A tryptophan, displayed by a target helix and flanked by a proline, gives this site its most distinctive feature: a broad aromatic surface amid mostly greasy neighbours. The target is a bacterial DUF4345 domain-containing protein, and the binder is a 66-residue minibinder. The structures are modelled, and the labels of better or worse come from predicted interface scores, not from measured affinities.

Target sequence: MNKKTLYLIFNIAVWTPWGLACTLAPFLVTDIIGVKSLHPSGETDMRAMYGGFQLAMGLMALHALVNPRFFKSFVYALGVIGSCLALSRTYGLFIDDSFTTYTLGVLGYELFAGISGLVWLYSLSGQTTSNKASGRYQASS

Starting binder sequence: DKVYDFVEYYRRFMHILSIIILYTAYEARENGDDDEDVYFLYALASFTYYFGEKFSYAIKEQLERR

The tryptophan is W18 of the target. In the starting model, the binder lays two helices across the site. From helix 1, V3 reaches target F27, L28 and I32, F6 and Y10 meet W18, and L17 and I21 continue towards target I9 and L6. From helix 2, L41, L44 and F47 cover target L6 and F10, F51 meets V14 and Y109, and A58 sits by T101 and Y102. Charge appears at the edges, where binder D37 pairs with target K3 and binder R66 with target D31. Each step below applies one or two mutations to the parent, the best design so far.

Step 1: V7I and Y10F

Both mutations lie on helix 1. V7 only grazes target W18, while Y10 packs against P17 and W18 and hydrogen-bonds to the backbone of A13. Carrying V7I and Y10F, the binder is predicted to form a stronger interaction with the target than the parent does, and it becomes the new parent. I7 still only grazes W18. F10 keeps W18 but gives up P17 and the hydrogen bond, while F6 now reaches P17. A likely reason is that a side chain without a hydroxyl suits this apolar patch, though the two mutations are not separated.

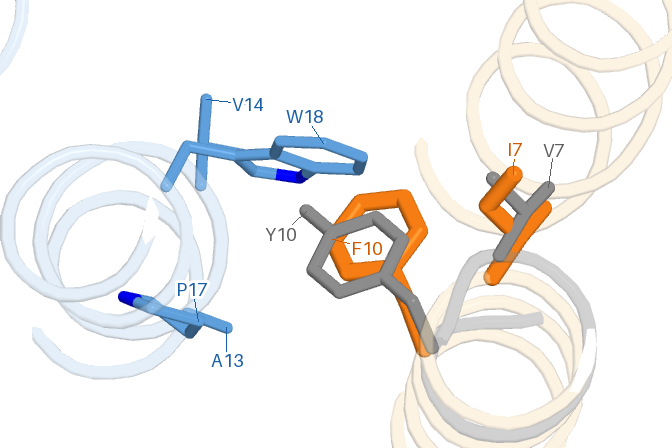
Y10F and V7I near target residues A13, V14, P17 and W18, with the old side chains in gray, the new ones in orange and the target in blue. Each close-up shows one of several predicted models, with close polar atoms joined by dashes; some don't hold up in repeat predictions, and the text doesn't count them.

Step 2: T24N and E61R

T24, near the end of helix 1, packs on target L6. E61, late in helix 2, hydrogen-bonds to target T101. Against the target, T24N with E61R makes for an essentially unchanged binder, by prediction, and the parent stays. N24 gains a hydrogen bond to the backbone of M1 and keeps L6, whereas R61 finds no lasting partner. The new polar contact may offset the lost one, but the pair cannot show this.

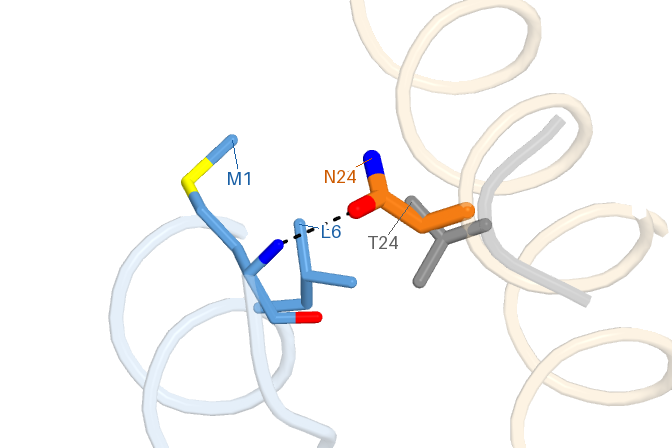
T24N beside target residues M1 and L6.

Step 3: L17I and T48L

L17 on helix 1 packs on target I9 and F10, and T48 on helix 2 also packs on F10. Here L17I and T48L are examined together. Predicted binding is greatly diminished by them, and the parent stays. The model no longer places the binder reliably, so no new contacts can be read. Both side chains remain apolar or become so, which means that greasiness alone does not secure this region; shape may matter, but the contacts do not explain the result.

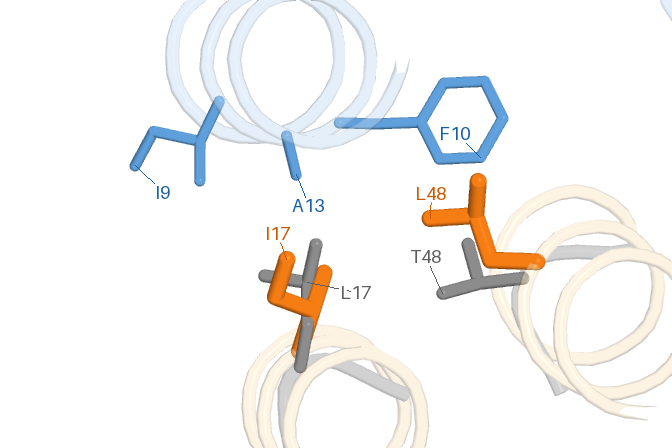
L17I and T48L laid onto the earlier design's pose, near target residues I9, F10 and A13.

Step 4: F51A and I59V

On helix 2, F51 packs on target V14 and Y109, and I59 touches W18, I32 and Y102. Here F51A with I59V lowers predicted binding severely, so the parent is kept. The binder's placement becomes uncertain and the new contacts are unknown. Both mutations remove apolar bulk, the first far more than the second, and that loss is a plausible cause. Their shares remain unresolved.

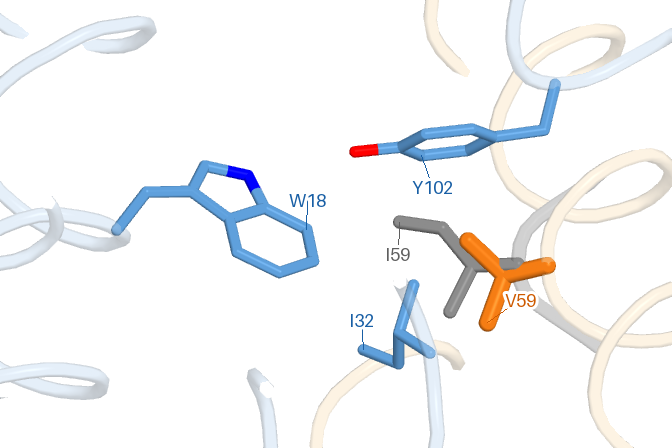
I59V near target residues W18, I32 and Y102.

Step 5: K54Y

K54, on helix 2, has no steady contact with the target. Logged: K54Y. Predicted affinity for the target: improved, and this design becomes the parent. Y54 packs on T101 and G105 and hydrogen-bonds to the backbone of T101. With a single mutation, the gain belongs to this position. Tyrosine probably suits it because its ring can cover the surface while its hydroxyl meets a polar backbone group.

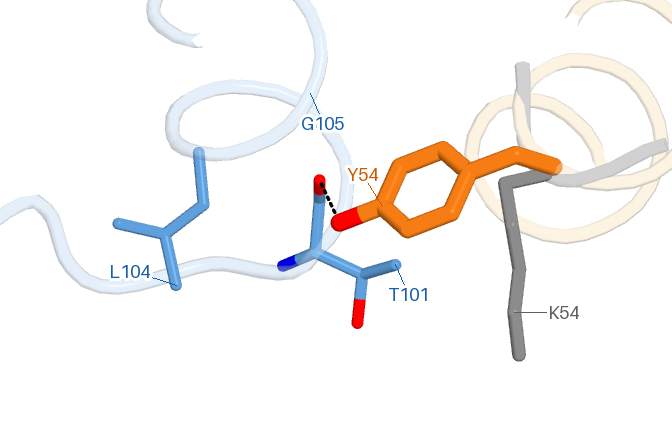
K54Y near target residues T101, L104 and G105.

Step 6: D37S and F51M

D37, on helix 2, forms a salt bridge with target K3, and F51 packs on V14 and Y109. Carrying D37S and F51M, the binder is predicted to interact more weakly with the target than the parent does; the mutations are not carried forward. S37 still hydrogen-bonds to K3 but has no charge to pair with it. M51 keeps Y109 and loses V14. Either change could contribute, the first through lost charge and the second through a lost aromatic ring.

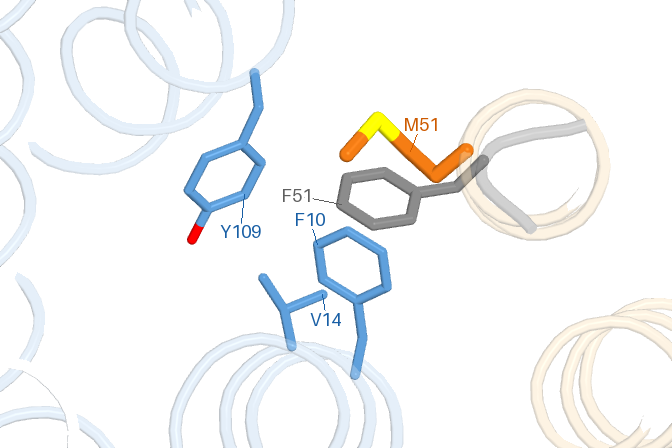
F51M near target residues F10, V14 and Y109.

Step 7: R66Q

R66, in the loop at the end of the binder, packs on target D31 and forms a salt bridge with it. Against the target, R66Q makes for a much worse binder in the predictions, and the parent stays. Q66 still packs on D31 and hydrogen-bonds to its backbone, so contact itself is not what disappears. The missing positive charge is the likely reason, since glutamine is neutral and D31 is acidic.

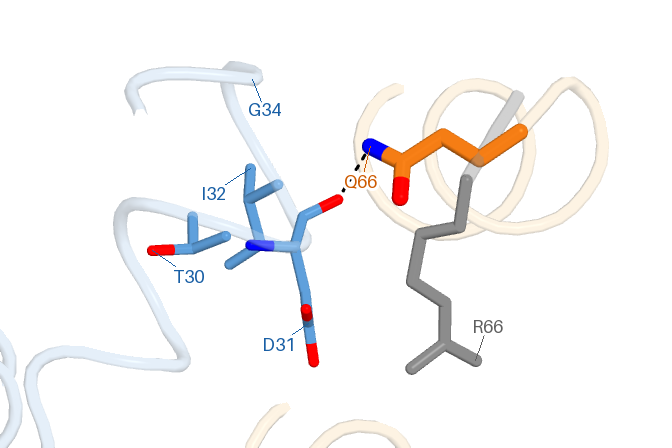
R66Q near target residues T30, D31, I32 and G34.

Step 8: F51H and R66A

F51 again starts from V14 and Y109, and R66 from its salt bridge with D31. Here F51H and R66A are examined. Predicted binding is strongly diminished by the pair, which is dropped. H51 keeps both of its target neighbours, while A66 only brushes D31. Loss of the arginine's charge is enough to account for much of this, given R66Q; whether the more polar histidine adds harm is unclear.

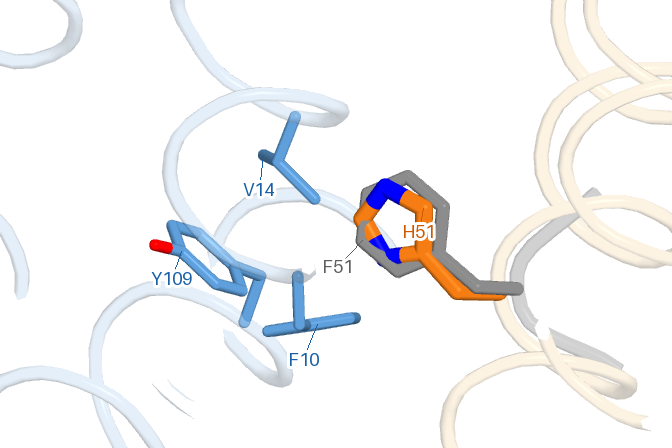
F51H near target residues F10, V14 and Y109.

Step 9: L63K and R66H

L63, near the end of helix 2, packs on target D31 and I32, next to the salt bridge from R66. Here L63K with R66H lowers predicted binding greatly, leaving the parent in place. The model does not settle on a placement for the binder. K63 brings a positive charge near D31, yet the outcome gives no sign that it replaces R66. The mutations were made together, so their effects cannot be divided.

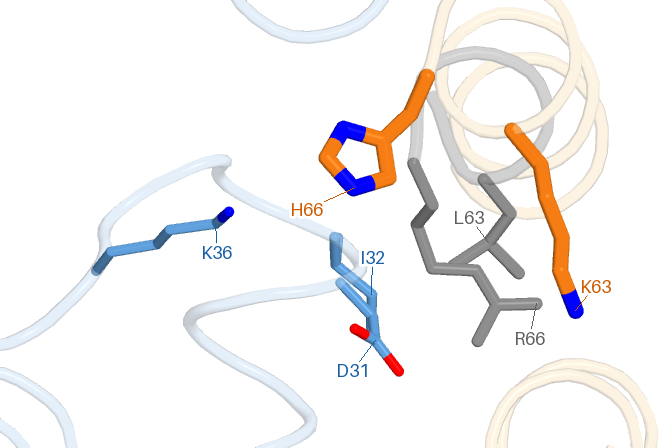
L63K and R66H near target residues D31, I32 and K36.

Step 10: A58V and R65E

A58, on helix 2, packs on target T101 and Y102, and R65 lightly touches T100. Logged: A58V and R65E. Predicted affinity for the target: much worsened, and the parent remains. The interface is no longer modelled with confidence. Extra bulk at 58 may crowd a close contact, but the charge reversal at 65 could matter too, and nothing here separates them.

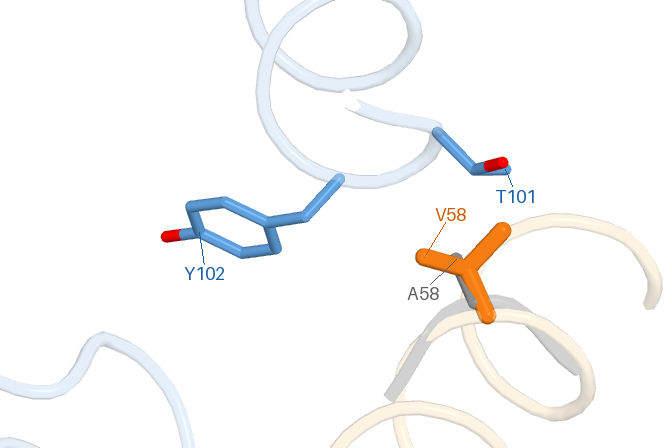
A58V near target residues T101 and Y102.

Step 11: I21Y and F47Y

I21, on helix 1, packs on target L6; F47, on helix 2, packs on F10 and F112. Carrying I21Y and F47Y, the binder is predicted to interact far more weakly with the target than the parent does, and the parent stays. No dependable new contacts emerge. Both mutations bring a hydroxyl to apolar surroundings, a plausible burden, although I21Y also adds considerable size.

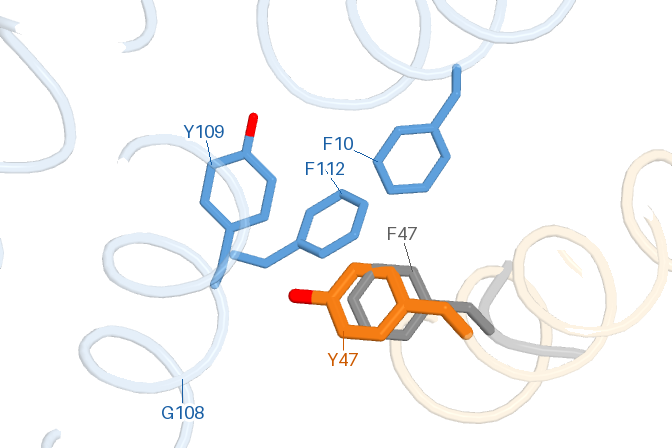
F47Y near target residues F10, G108, Y109 and F112.

Step 12: F51V and R66T

F51 packs on V14 and Y109, and R66 holds D31 by charge. Against the target, F51V with R66T makes for a far worse binder, as modelled, and neither mutation is kept. V51 shifts to F10, T66 only skims D31, and V3 loses both D31 and I32. Removing the arginine's charge again offers a sufficient explanation, so the effect of valine at 51 stays open.

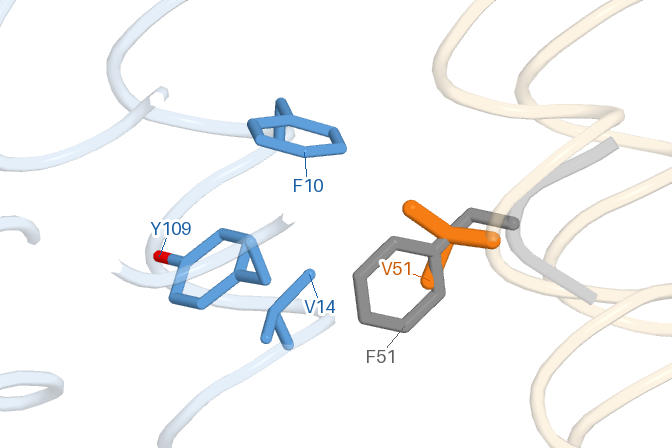
F51V near target residues F10, V14 and Y109.

Step 13: R66F

R66 is changed alone, starting from its salt bridge with target D31. Here R66F is examined. Predicted binding is heavily diminished by it, and the parent is retained. F66 packs on D31, I32 and G34, touching more residues than the arginine did, while V3 loses D31 and I32. An aromatic ring adds surface but cannot supply the positive charge, which probably outweighs the extra contact.

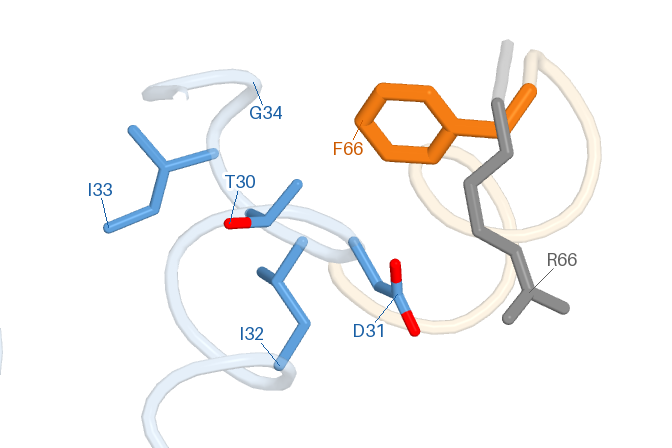
R66F near target residues T30, D31, I32, I33 and G34.

Step 14: L41Y and L44R

These neighbours on helix 2 both face target L6; L41 also packs on K3, and L44 on F10. Here L41Y with L44R lowers predicted binding drastically, so the parent stands. The binder's position cannot be modelled with confidence. A charged arginine beside L6 and F10 is a poor match in polarity and a likely contributor, but the tyrosine's share is unknown.

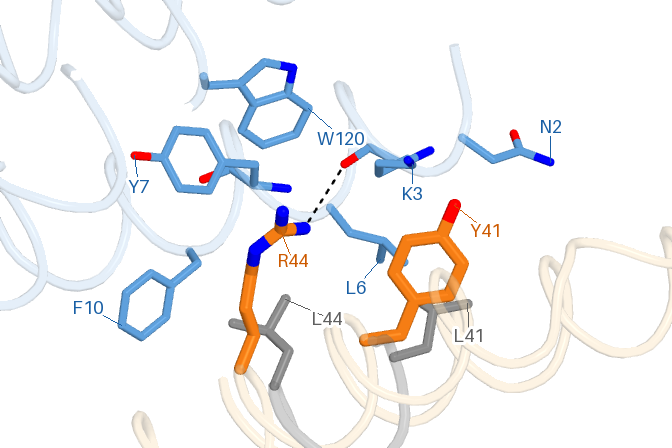
L44R and L41Y near target residues N2, K3, L6, Y7, F10 and W120.

Step 15: T24E and Y39K

T24 packs on target M1 and L6, while Y39, on helix 2, has no steady target contact. Logged: T24E and Y39K. Predicted affinity for the target: improved, and this design becomes the parent. E24 keeps M1 and L6 and adds a hydrogen bond to the backbone of M1; K39 still touches nothing steadily. The longer, polar glutamate may serve both needs, but N24 made a similar bond without a net gain alongside E61R, so the bond alone is not a proven cause.

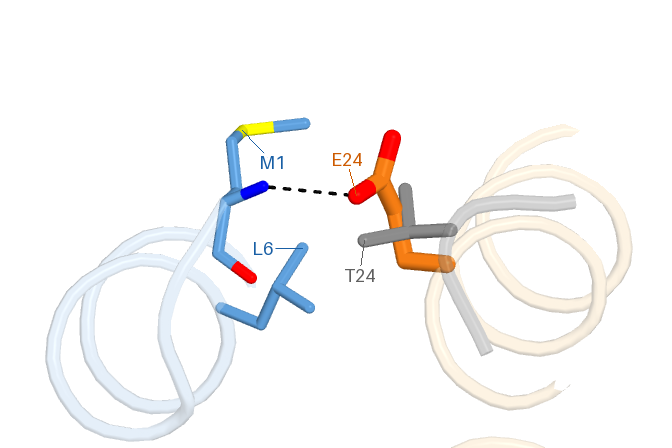
T24E near target residues M1 and L6.

Step 16: V3A and E61Y

V3, near the start of helix 1, packs on target F27, L28, D31 and I32, and E61 hydrogen-bonds to T101. Carrying V3A and E61Y, the binder is predicted to interact far more weakly with the target than the parent does, and the parent is kept. A3 barely meets F27 and L28, and Y61 has no steady contact. Lost apolar bulk at position 3 is a reasonable suspect, though E61Y may also contribute.

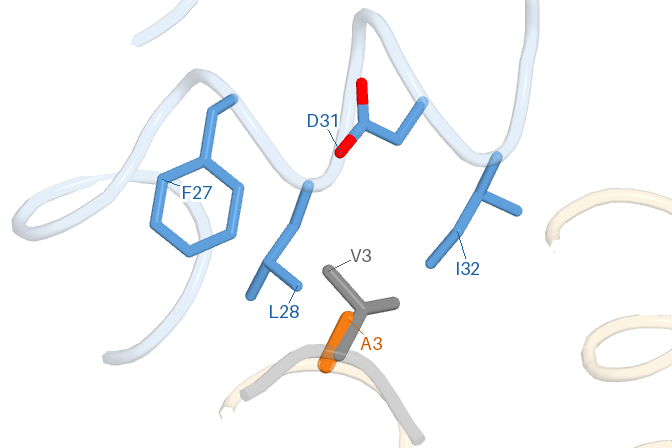
V3A near target residues F27, L28, D31 and I32.

The best design overall is the one from step 15, carrying V7I, Y10F, T24E, Y39K and K54Y. It is predicted to be far better than the starting binder.

Final binder sequence: DKVYDFIEYFRRFMHILSIIILYEAYEARENGDDDEDVKFLYALASFTYYFGEYFSYAIKEQLERR

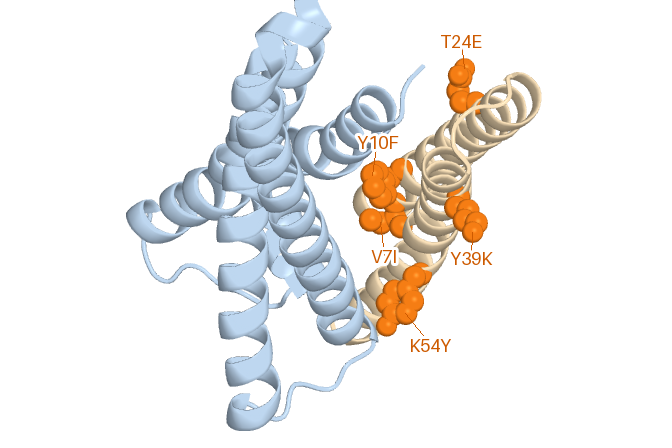
The whole final complex, with the target in pale blue, the binder in pale orange and the side chains that differ from the start as orange spheres.

What this target wants from a binder

The predictions favor a two-helix binder with an apolar centre and well-placed charges at its edge. The clearest demand is arginine at 66, opposite target D31: glutamine and phenylalanine each fail there alone, even while touching D31, and every other replacement tried sits in a much weaker pair. Position 54 favors tyrosine, which combines ring contact with a hydrogen bond at T101.

Around target L6, F10 and W18, the predictions favor keeping the apolar side chains at 17, 41, 44, 47 and 59, and phenylalanine at 10 belongs to an improved pair. Phenylalanine at 51 is also the safer choice, although every change there came with another mutation. The same doubt applies to keeping valine at 3, alanine at 58 and aspartate at 37, opposite K3. Glutamate at 24 is favored beside M1 and L6, with its credit shared with Y39K.

What to avoid is losing the charge opposite D31 and, more tentatively, trimming the apolar core or placing polar groups within it. More contacts do not guarantee a better prediction, as R66F shows, and losing a hydrogen bond need not spoil one, as Y10F shows alongside V7I.